The target was an LSM domain-containing protein from Bacillota.

Target sequence: MRREQLEQMLGKKVTVTLFNNAVYTGTLRKTRDEAFKDNPNLFIPWKYYFLTNETNQCVSCLFRTSHVRSCKVIE

Starting nanobody, numbered sequentially along the chain: QLQLVESGGGLVQAGGSLRLSCTASGSSIGMGWFRQGPGKEREFVAFIIDYDGGTYYADSVKGRFTISRDNAKNTLYLQMNSLKSEDTAVYYCAALYVRRGRFENVWGKGTRVTVSS

Modelled complex:
Amino acid sequence: MRREQLEQMLGKKVTVTLFNNAVYTGTLRKTRDEAFKDNPNLFIPWKYYFLTNETNQCVSCLFRTSHVRSCKVIE
Amino acid sequence: QLQLVESGGGLVQAGGSLRLSCTASGSSIGMGWFRQGPGKEREFVAFIIDYDGGTYYADSVKGRFTISRDNAKNTLYLQMNSLKSEDTAVYYCAALYVRRGRFENVWGKGTRVTVSS
């Protein structure tokens, strides 16, 4: 999937299917966005994505655009 | 609660090698090593991503240290080769999570590595 297409879905509820056949549902987030910057006691890799549930807990692995088979916005 | 138990620290001569281990009681989105030398702030050493096995290293250890993970044993390793006196530090295992919209580490207690000249 192209980065621009996936990034247009940031903050939206999606269903993601990865090439390893894993399927996750949640709100699409990006590493190194404003909320996750600048903590010297953390290492956060660039250019990864993850999904959060309604209580803002991660419900997926970290994945890249190249790992995504499909990503569909849910109503 | 997730627990991290480090082992493998000790005294080693410069130019020598040492392998650190960290056993986790659960899973995380990635794991890594940090270290704190005498009179210094804690610094990043290496990190490995759970999903794709991607590895990242501080410039000071590239080519000398290798991070790896045994998923069957839920164990993180740091192979340290060509050790220098500057590598003397307490090494901490860390597991990365996202909770309540924030990245957080769970930390081990640390294991001491001393490199003698």
């Amino acid at each position: 999937m192209r980065r621009e297409q996936l990034e247009q879905m940031l903050g939206k509820k999606v269903t993601v299917t990865l090439f390893n056949n894993a399927v996750y549902t949640g709100t699409l987030r990006k590493t190194r966005d404003e909320a996750f910057k600048d903590n010297p006691n953390l290492f956060i890799p660039w250019k990864y994505y993850f999904l959060t549930n309604e209580t803002n807990q991660c419900v997926s692995c970290l994945f890249r655009t190249s790992h995504v088979r499909s990503c569909k916005v849910i109503e | 609660q997730l627990q991290l138990v480090e082992s493998g620290g000790g005294l080693v001569q410069a130019g020598g090698s040492l392998r650190l281990s960290c056993t986790a009681s659960g899973s995380s989105i990635g794991m890594g090593w940090f270290r704190q030398g005498p009179g210094k702030e804690r610094e990043f050493v290496a990190f490995i991503i759970d999903y794709d096995g991607g590895t990242y290293y501080a410039d000071s250890v590239k080519g000398r240290f290798t991070i790896s993970r045994d998923n069957a044993k839920n164990t993180l390793y740091l192979q340290m080769n060509s050790l220098k006196s500057e590598d003397t530090a307490v090494y901490y295992c860390a597991a990365l999570y996202v909770r309540r919209g924030r990245f957080e580490n769970v930390w081990g207690k640390g294991t001491r590595v001393t490199v003698s000249s």

All structures and binding effects described here were predicted by computation rather than measured in a laboratory.

Once Ile29Leu was in the nanobody's sequence, predicted affinity was higher. Ile29 had rested against only Leu62 of the target, whereas leucine also reached Cys58 and Cys61. The two side chains are the same size, but leucine branches farther from the backbone, which probably suited this nonpolar patch. Although binder Tyr56 lost a hydrogen bond to target Tyr48, this mutant became the baseline, the design to build on and compare against.

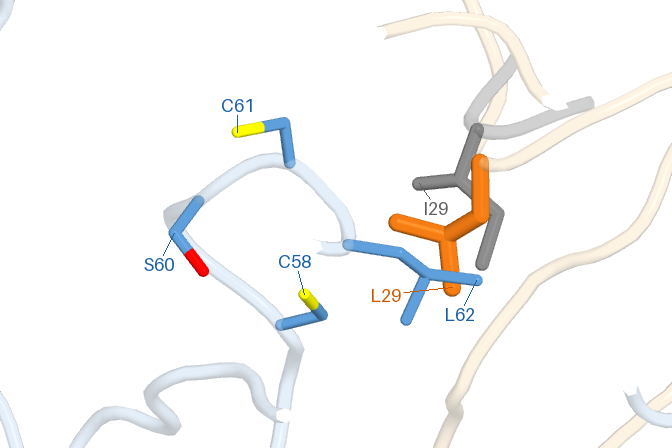
Ile29Leu, with the old side chain in gray, the new one in orange, and target Cys58, Ser60, Cys61 and Leu62 in blue. Throughout, dashed lines are the polar contacts of just the one model drawn; the description keeps to bonds found in a majority of the models.

The mutant Leu96Ile/Asn105Leu, set against that baseline, was predicted to bind far worse and was dropped. Leu96 had only grazed target Leu42, Phe43 and Pro45, while Asn105 had formed a hydrogen bond to the backbone of target Asn41. A leucine side chain cannot make that bond. However, the mutant could not be placed reliably on the target, and the effects of the two mutations could not be separated.

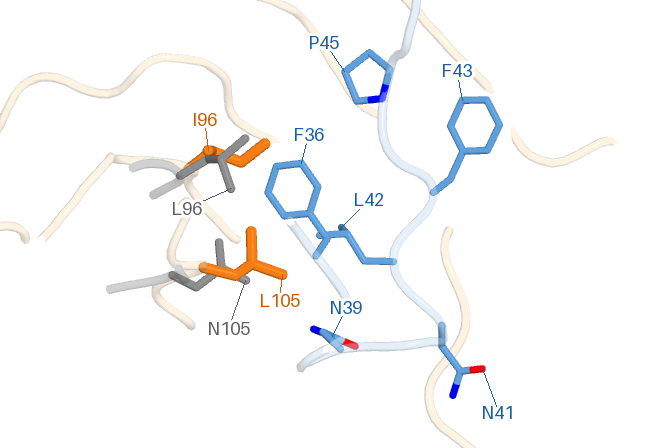
Leu96Ile/Asn105Leu, with target residues including Asn41, Leu42, Phe43 and Pro45.

Our model estimated that Leu29Phe/Tyr51Gln diminished binding, so the baseline stood. Phe29 touched the same three target residues as leucine had. At binder position 51, tyrosine had lain against target Leu18, Asn20, Cys61 and His67, whereas glutamine met only Cys61 and Leu62. Losing the broad aromatic ring was a plausible cause, though a poorer fit of the bulkier Phe29 could also have contributed.

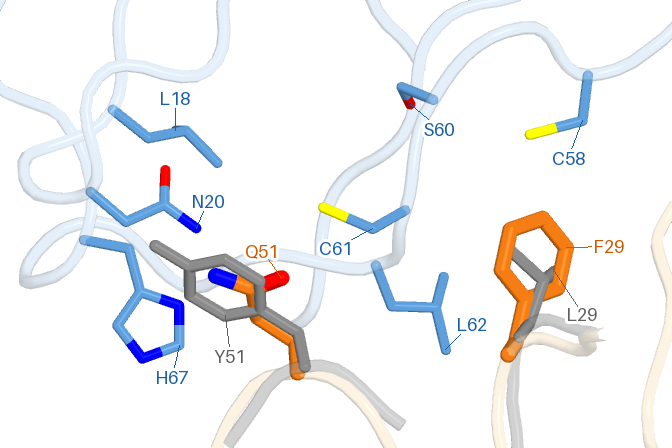
Leu29Phe/Tyr51Gln among target Leu18, Asn20, Cys58, Cys61, Leu62 and His67.

Arg100Gly versus the baseline came out about equivalent in computed binding. Both residues formed a hydrogen bond from their own backbone to that of target Asn56. Such a bond involves no side chain, which probably explained why the long, charged arginine was dispensable. With no gain from the change, Arg100 stayed.

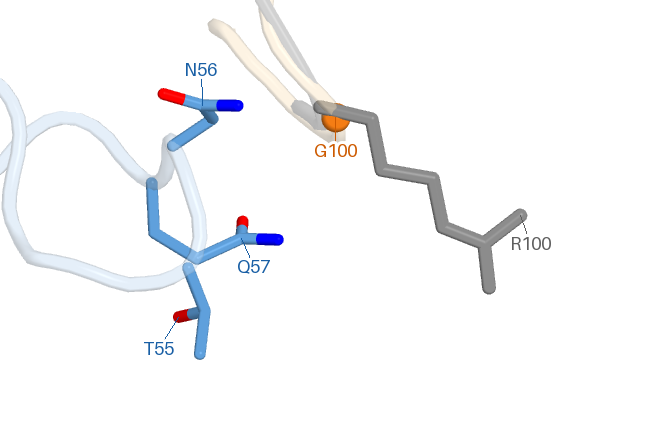
Arg100Gly beside target Thr55, Asn56 and Gln57.

For the Tyr56Met mutant, predicted binding deteriorated. Tyr56 had packed against target Phe43 and Pro45 and formed a hydrogen bond with target Arg64. Methionine kept both nonpolar contacts but lost the bond, and its flexible chain was probably a poor substitute for a flat, rigid ring. Binder Ile49 gained a contact with target Leu62, but the mutant was set aside.

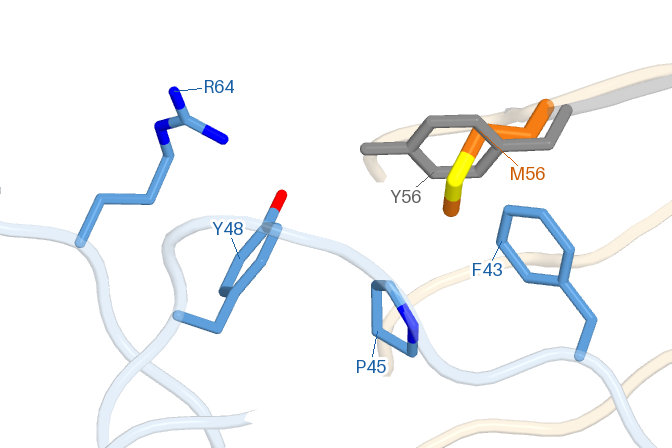
Tyr56Met near target Phe43, Pro45, Tyr48 and Arg64.

With Gly54Trp, modelled binding improved, and the mutation joined Ile29Leu in the baseline. Glycine had made no lasting contact with the target. Tryptophan merely brushed target Tyr48, while binder Ile49 picked up a contact with target Leu62. These small changes did not fully explain the gain. The large ring may have covered the edge of the interface, or replacing glycine may have steadied the binder's loop.

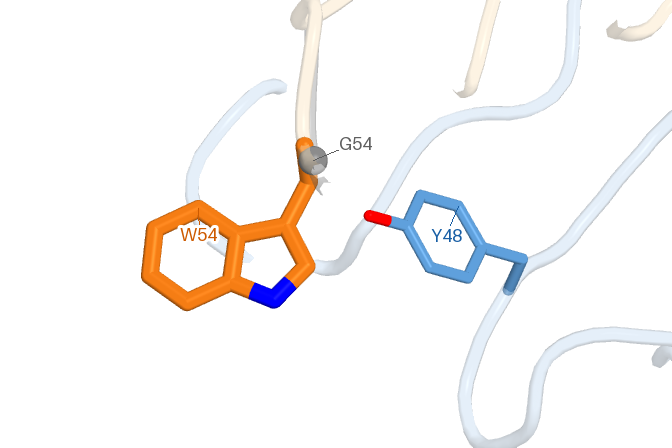
Gly54Trp next to target Tyr48.

Once Tyr56Ile was introduced, expected affinity was far lower, and tyrosine was retained. In this baseline, Tyr56 lay across target Phe43 and Pro45. Isoleucine reached only Phe43, and binder Phe47 lost its hold on Pro45 as well. A short side chain branched near the backbone seemed unable to span this target loop, and its effect apparently spread to a neighbor.

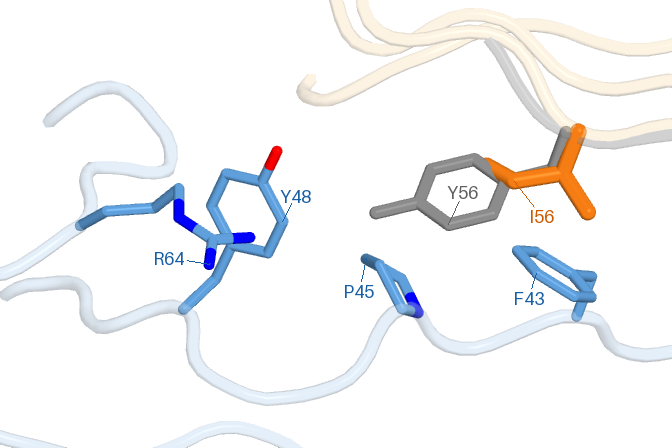
Tyr56Ile with target Phe43, Pro45, Tyr48 and Arg64.

The mutant Asn105Thr, compared with the baseline, was computed to bind much worse and was discarded. Asn105 had bonded to the backbone of target Asn41 and leaned on target Leu42, whereas threonine made no consistent contact. Elsewhere, binder Phe34 gained target Phe43 and binder Phe47 lost target Pro45. Threonine is also polar, so the site probably needed the particular reach and geometry of the asparagine amide.

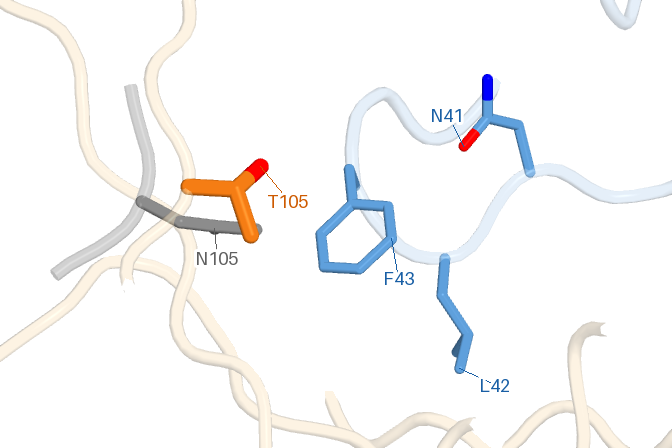
Asn105Thr beside target Asn41, Leu42 and Phe43.

Our model estimated that Phe47Leu/Asn105Ile greatly diminished binding, and the pair was rejected. Phe47 had covered target Phe43 and Pro45, and Asn105 had engaged target Asn41 and Leu42. No dependable bound structure emerged to show what replaced those contacts. The result agreed with the earlier losses at position 105, but this mutant alone could not say what Phe47Leu contributed.

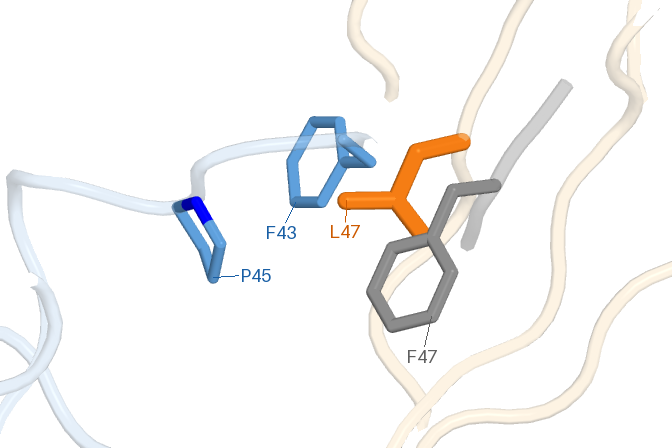
The Phe47Leu mutation of this pair, near target Phe43 and Pro45.

Tyr56Met, now tested against the baseline containing Trp54, again gave weaker predicted binding and was not kept. This time methionine held target Phe43 but lost Pro45. Binder Trp54 gained a contact with target Phe43, while binder Ile49 lost target Leu62 and binder Val98 lost its backbone hydrogen bond to target Cys58. Tyr56 had no hydrogen bond to the target in this baseline, which suggested that the ring itself mattered.

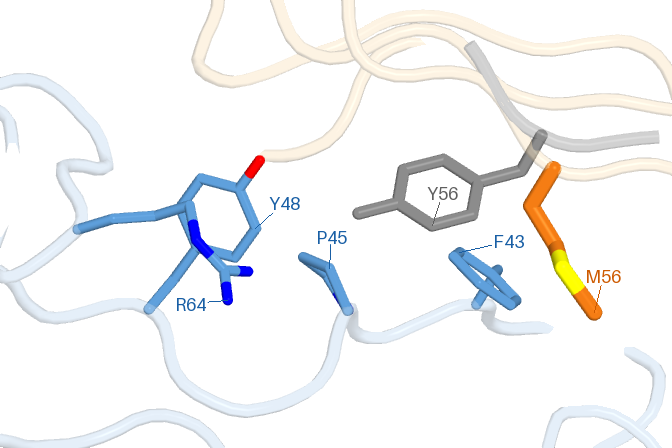
Tyr56Met amid target Phe43, Pro45, Tyr48 and Arg64.

For the Phe47Val/Leu96Val mutant, computed binding deteriorated sharply, leaving the baseline as it was. Phe47 had sat against target Phe43 and Pro45, with Leu96 lightly touching those residues and target Leu42. Shortening both side chains may have left a hollow opposite this loop. The mutant's placement was too uncertain to confirm that idea, and neither mutation was tested alone.

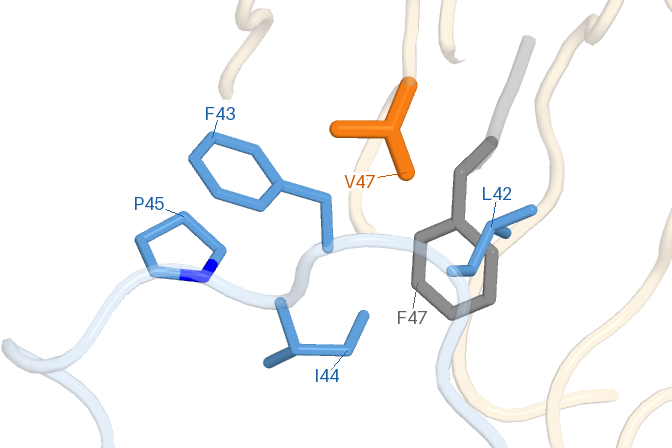
The Phe47Val mutation of this pair, with target Leu42, Phe43, Ile44 and Pro45.

With Asp52Ile, modelled binding weakened greatly, so aspartate stayed. Both side chains touched target Tyr48 and His67, but only aspartate formed a hydrogen bond to Tyr48. The adjacent binder Tyr51 also lost target Leu18 and His67. A new contact from binder Trp54 to target Arg64 and a hydrogen bond from binder Tyr56 to target Tyr48 did not compensate. The site probably favored a small, negatively charged acceptor, especially as Asp52 had formed a salt bridge with target Arg64 in the starting design.

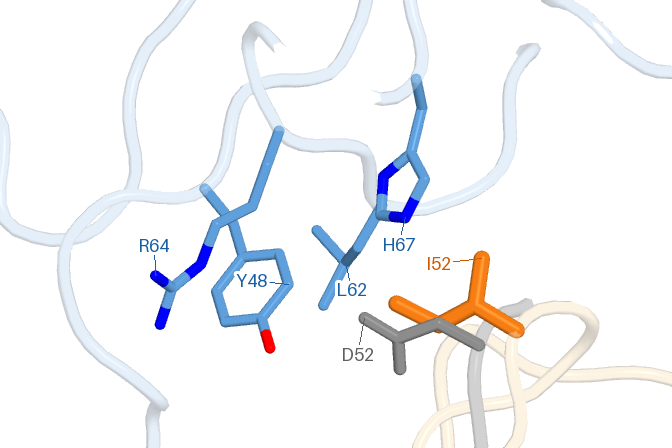
Asp52Ile among target Tyr48, Leu62, Arg64 and His67.

Once Phe103Val was in place, predicted affinity was much lower, and the mutation was dropped. Phe103 had nestled among target Thr31, Phe36, Ile44 and Phe50, a largely hydrophobic cluster. Valine is hydrophobic too, but was probably too small to bridge those residues. Its own contacts remained unknown because the mutant had no convincing bound arrangement.

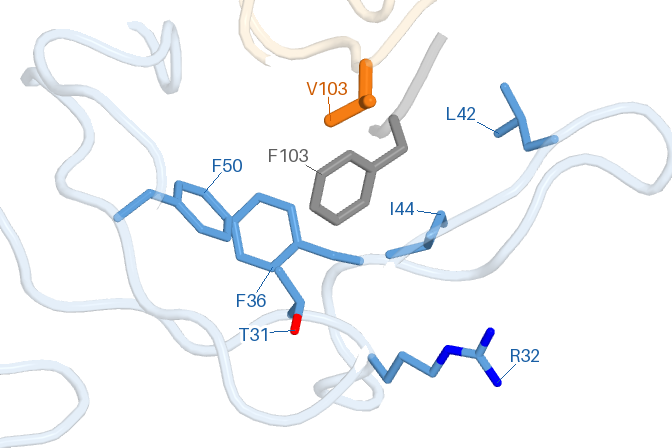
Phe103Val laid onto the earlier design's pose, with target residues including Thr31, Phe36, Ile44 and Phe50.

The mutant Phe47Leu/Val98Tyr, taken against the baseline, was predicted to bind better, and both mutations were carried forward. Leu47 preserved the contacts with target Phe43 and Pro45. Tyr98 kept valine's packing against target Phe50 and Cys58 and its backbone hydrogen bond to Cys58, while trading target Phe36 for Thr52 and Asn56.

Elsewhere, binder Arg42 and Tyr56 gained hydrogen bonds to target Asn41 and Tyr48, respectively, and binder Leu96 met target Ile44. The longer reach of tyrosine offered a plausible explanation, but neither mutation could be credited alone. Since Leu47 was tolerated here, Asn105Ile looked the likelier cause of the loss with Phe47Leu/Asn105Ile.

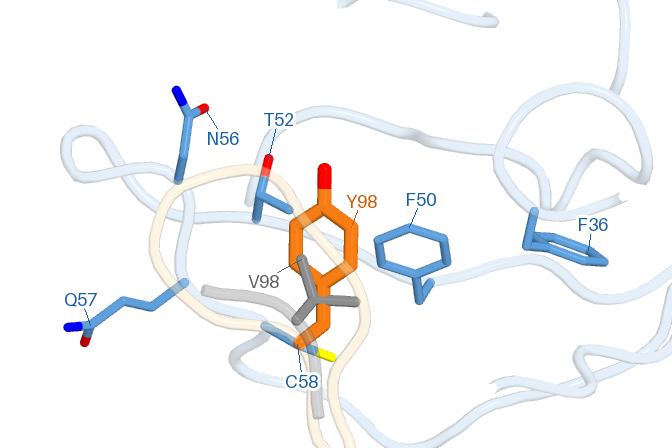
The Val98Tyr mutation of this pair, with target Phe36, Phe50, Thr52, Asn56, Gln57 and Cys58.

Our model estimated that Arg99Asn severely diminished binding, and arginine was kept. Both side chains only skimmed target Asn56 and Gln57, so their direct contacts did not explain the loss. However, binder Arg42 lost its hydrogen bond to target Asn41, and binder Tyr98 no longer touched target Asn56. Arg99 may have acted indirectly, by supporting the shape of its loop.

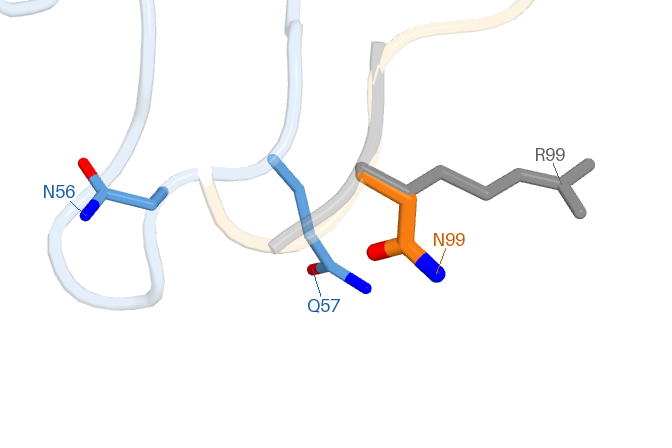
Arg99Asn beside target Asn56 and Gln57.

Trp54Tyr versus the baseline was roughly equivalent in expected affinity, so Trp54 remained. Tryptophan by now rested against target Arg64, and tyrosine did the same. Aromatic rings commonly pack well against arginine, and either ring seemed sufficient here.

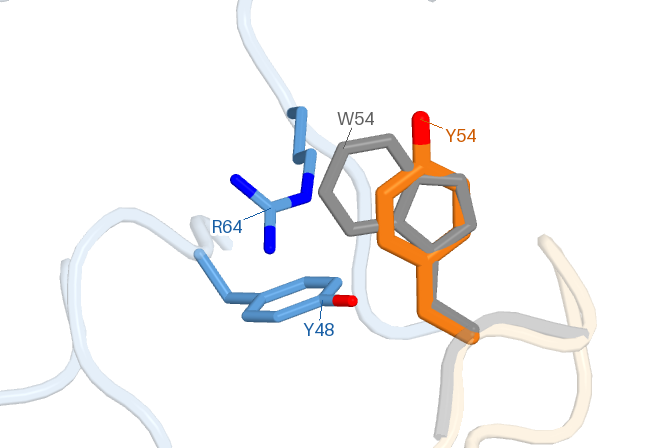
Trp54Tyr near target Tyr48 and Arg64.

For the Leu29Ile/Ile49Val mutant, predicted binding deteriorated greatly, and neither mutation was adopted. Returning to Ile29 gave up target Cys61 while keeping Cys58 and Leu62. Val49, one carbon smaller than isoleucine, kept target Tyr48 but lost Pro45 and Leu62. Binder Asp52 also lost both its hydrogen bond and its packing with target Tyr48. The earlier preference for Leu29 suggested that the reversal did some of the harm, but the share due to Val49 was unresolved.

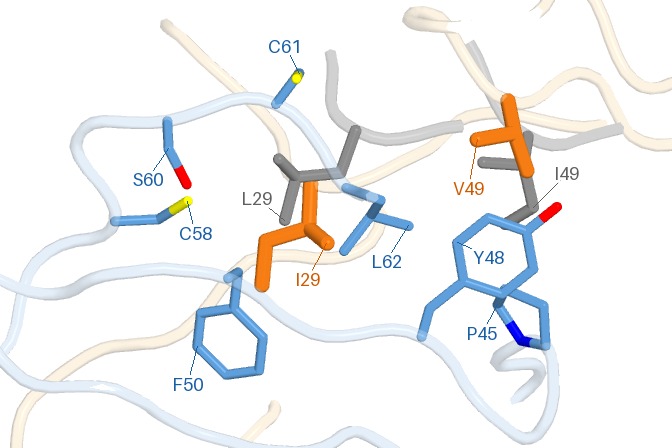
Leu29Ile/Ile49Val, with target residues including Pro45, Tyr48, Cys58, Cys61 and Leu62.

The best design of the series carried Ile29Leu/Phe47Leu/Gly54Trp/Val98Tyr. It was predicted to bind far better than the starting nanobody, and its interface was modelled with confidence.

Final sequence: QLQLVESGGGLVQAGGSLRLSCTASGSSLGMGWFRQGPGKEREFVALIIDYDGWTYYADSVKGRFTISRDNAKNTLYLQMNSLKSEDTAVYYCAALYYRRGRFENVWGKGTRVTVSS

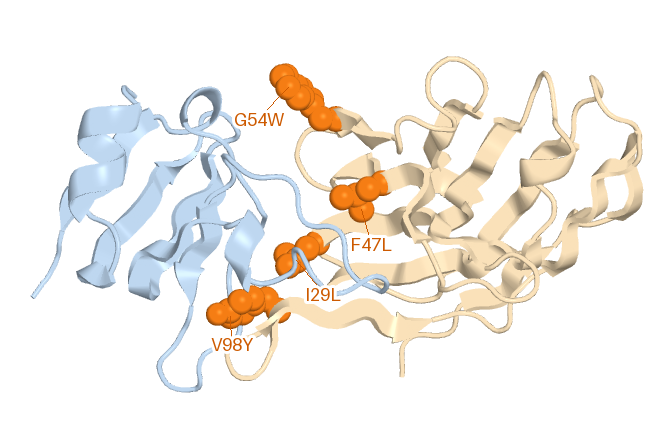
The whole final complex, with the target in pale blue, the binder in pale orange, and the side chains that differ from the start as orange spheres.

Taken together, the predictions favored a binder that covered the target's loops with well-fitted nonpolar and aromatic side chains. Leucine at binder position 29 suited target Cys58, Cys61 and Leu62. Tyrosine at 56 spanned target Phe43 and Pro45, and phenylalanine at 103 filled the space by target Ile44 and Phe50. Position 54 accepted either tryptophan or tyrosine beside target Arg64. Tyr98, reaching from target Phe50 to Thr52 and Asn56, was favored in combination with Leu47. The case for keeping binder Ile49, Tyr51 and Leu96 rested only on double mutants.

The predictions also favored a few precise polar contacts: aspartate at binder position 52 for target Tyr48, and asparagine at 105 for the backbone of target Asn41. Backbone hydrogen bonds tied binder positions 98, 100 and 101 to target Cys58 and Asn56. Within that binder loop, the side chain at 100 appeared expendable, whereas Arg99 was worth keeping despite its slight contact. The changes to avoid, by these calculations, were replacing the rings at 56 or 103 with smaller aliphatic side chains, shrinking 47 and 96 together, making 52 hydrophobic, and giving up the amide at 105.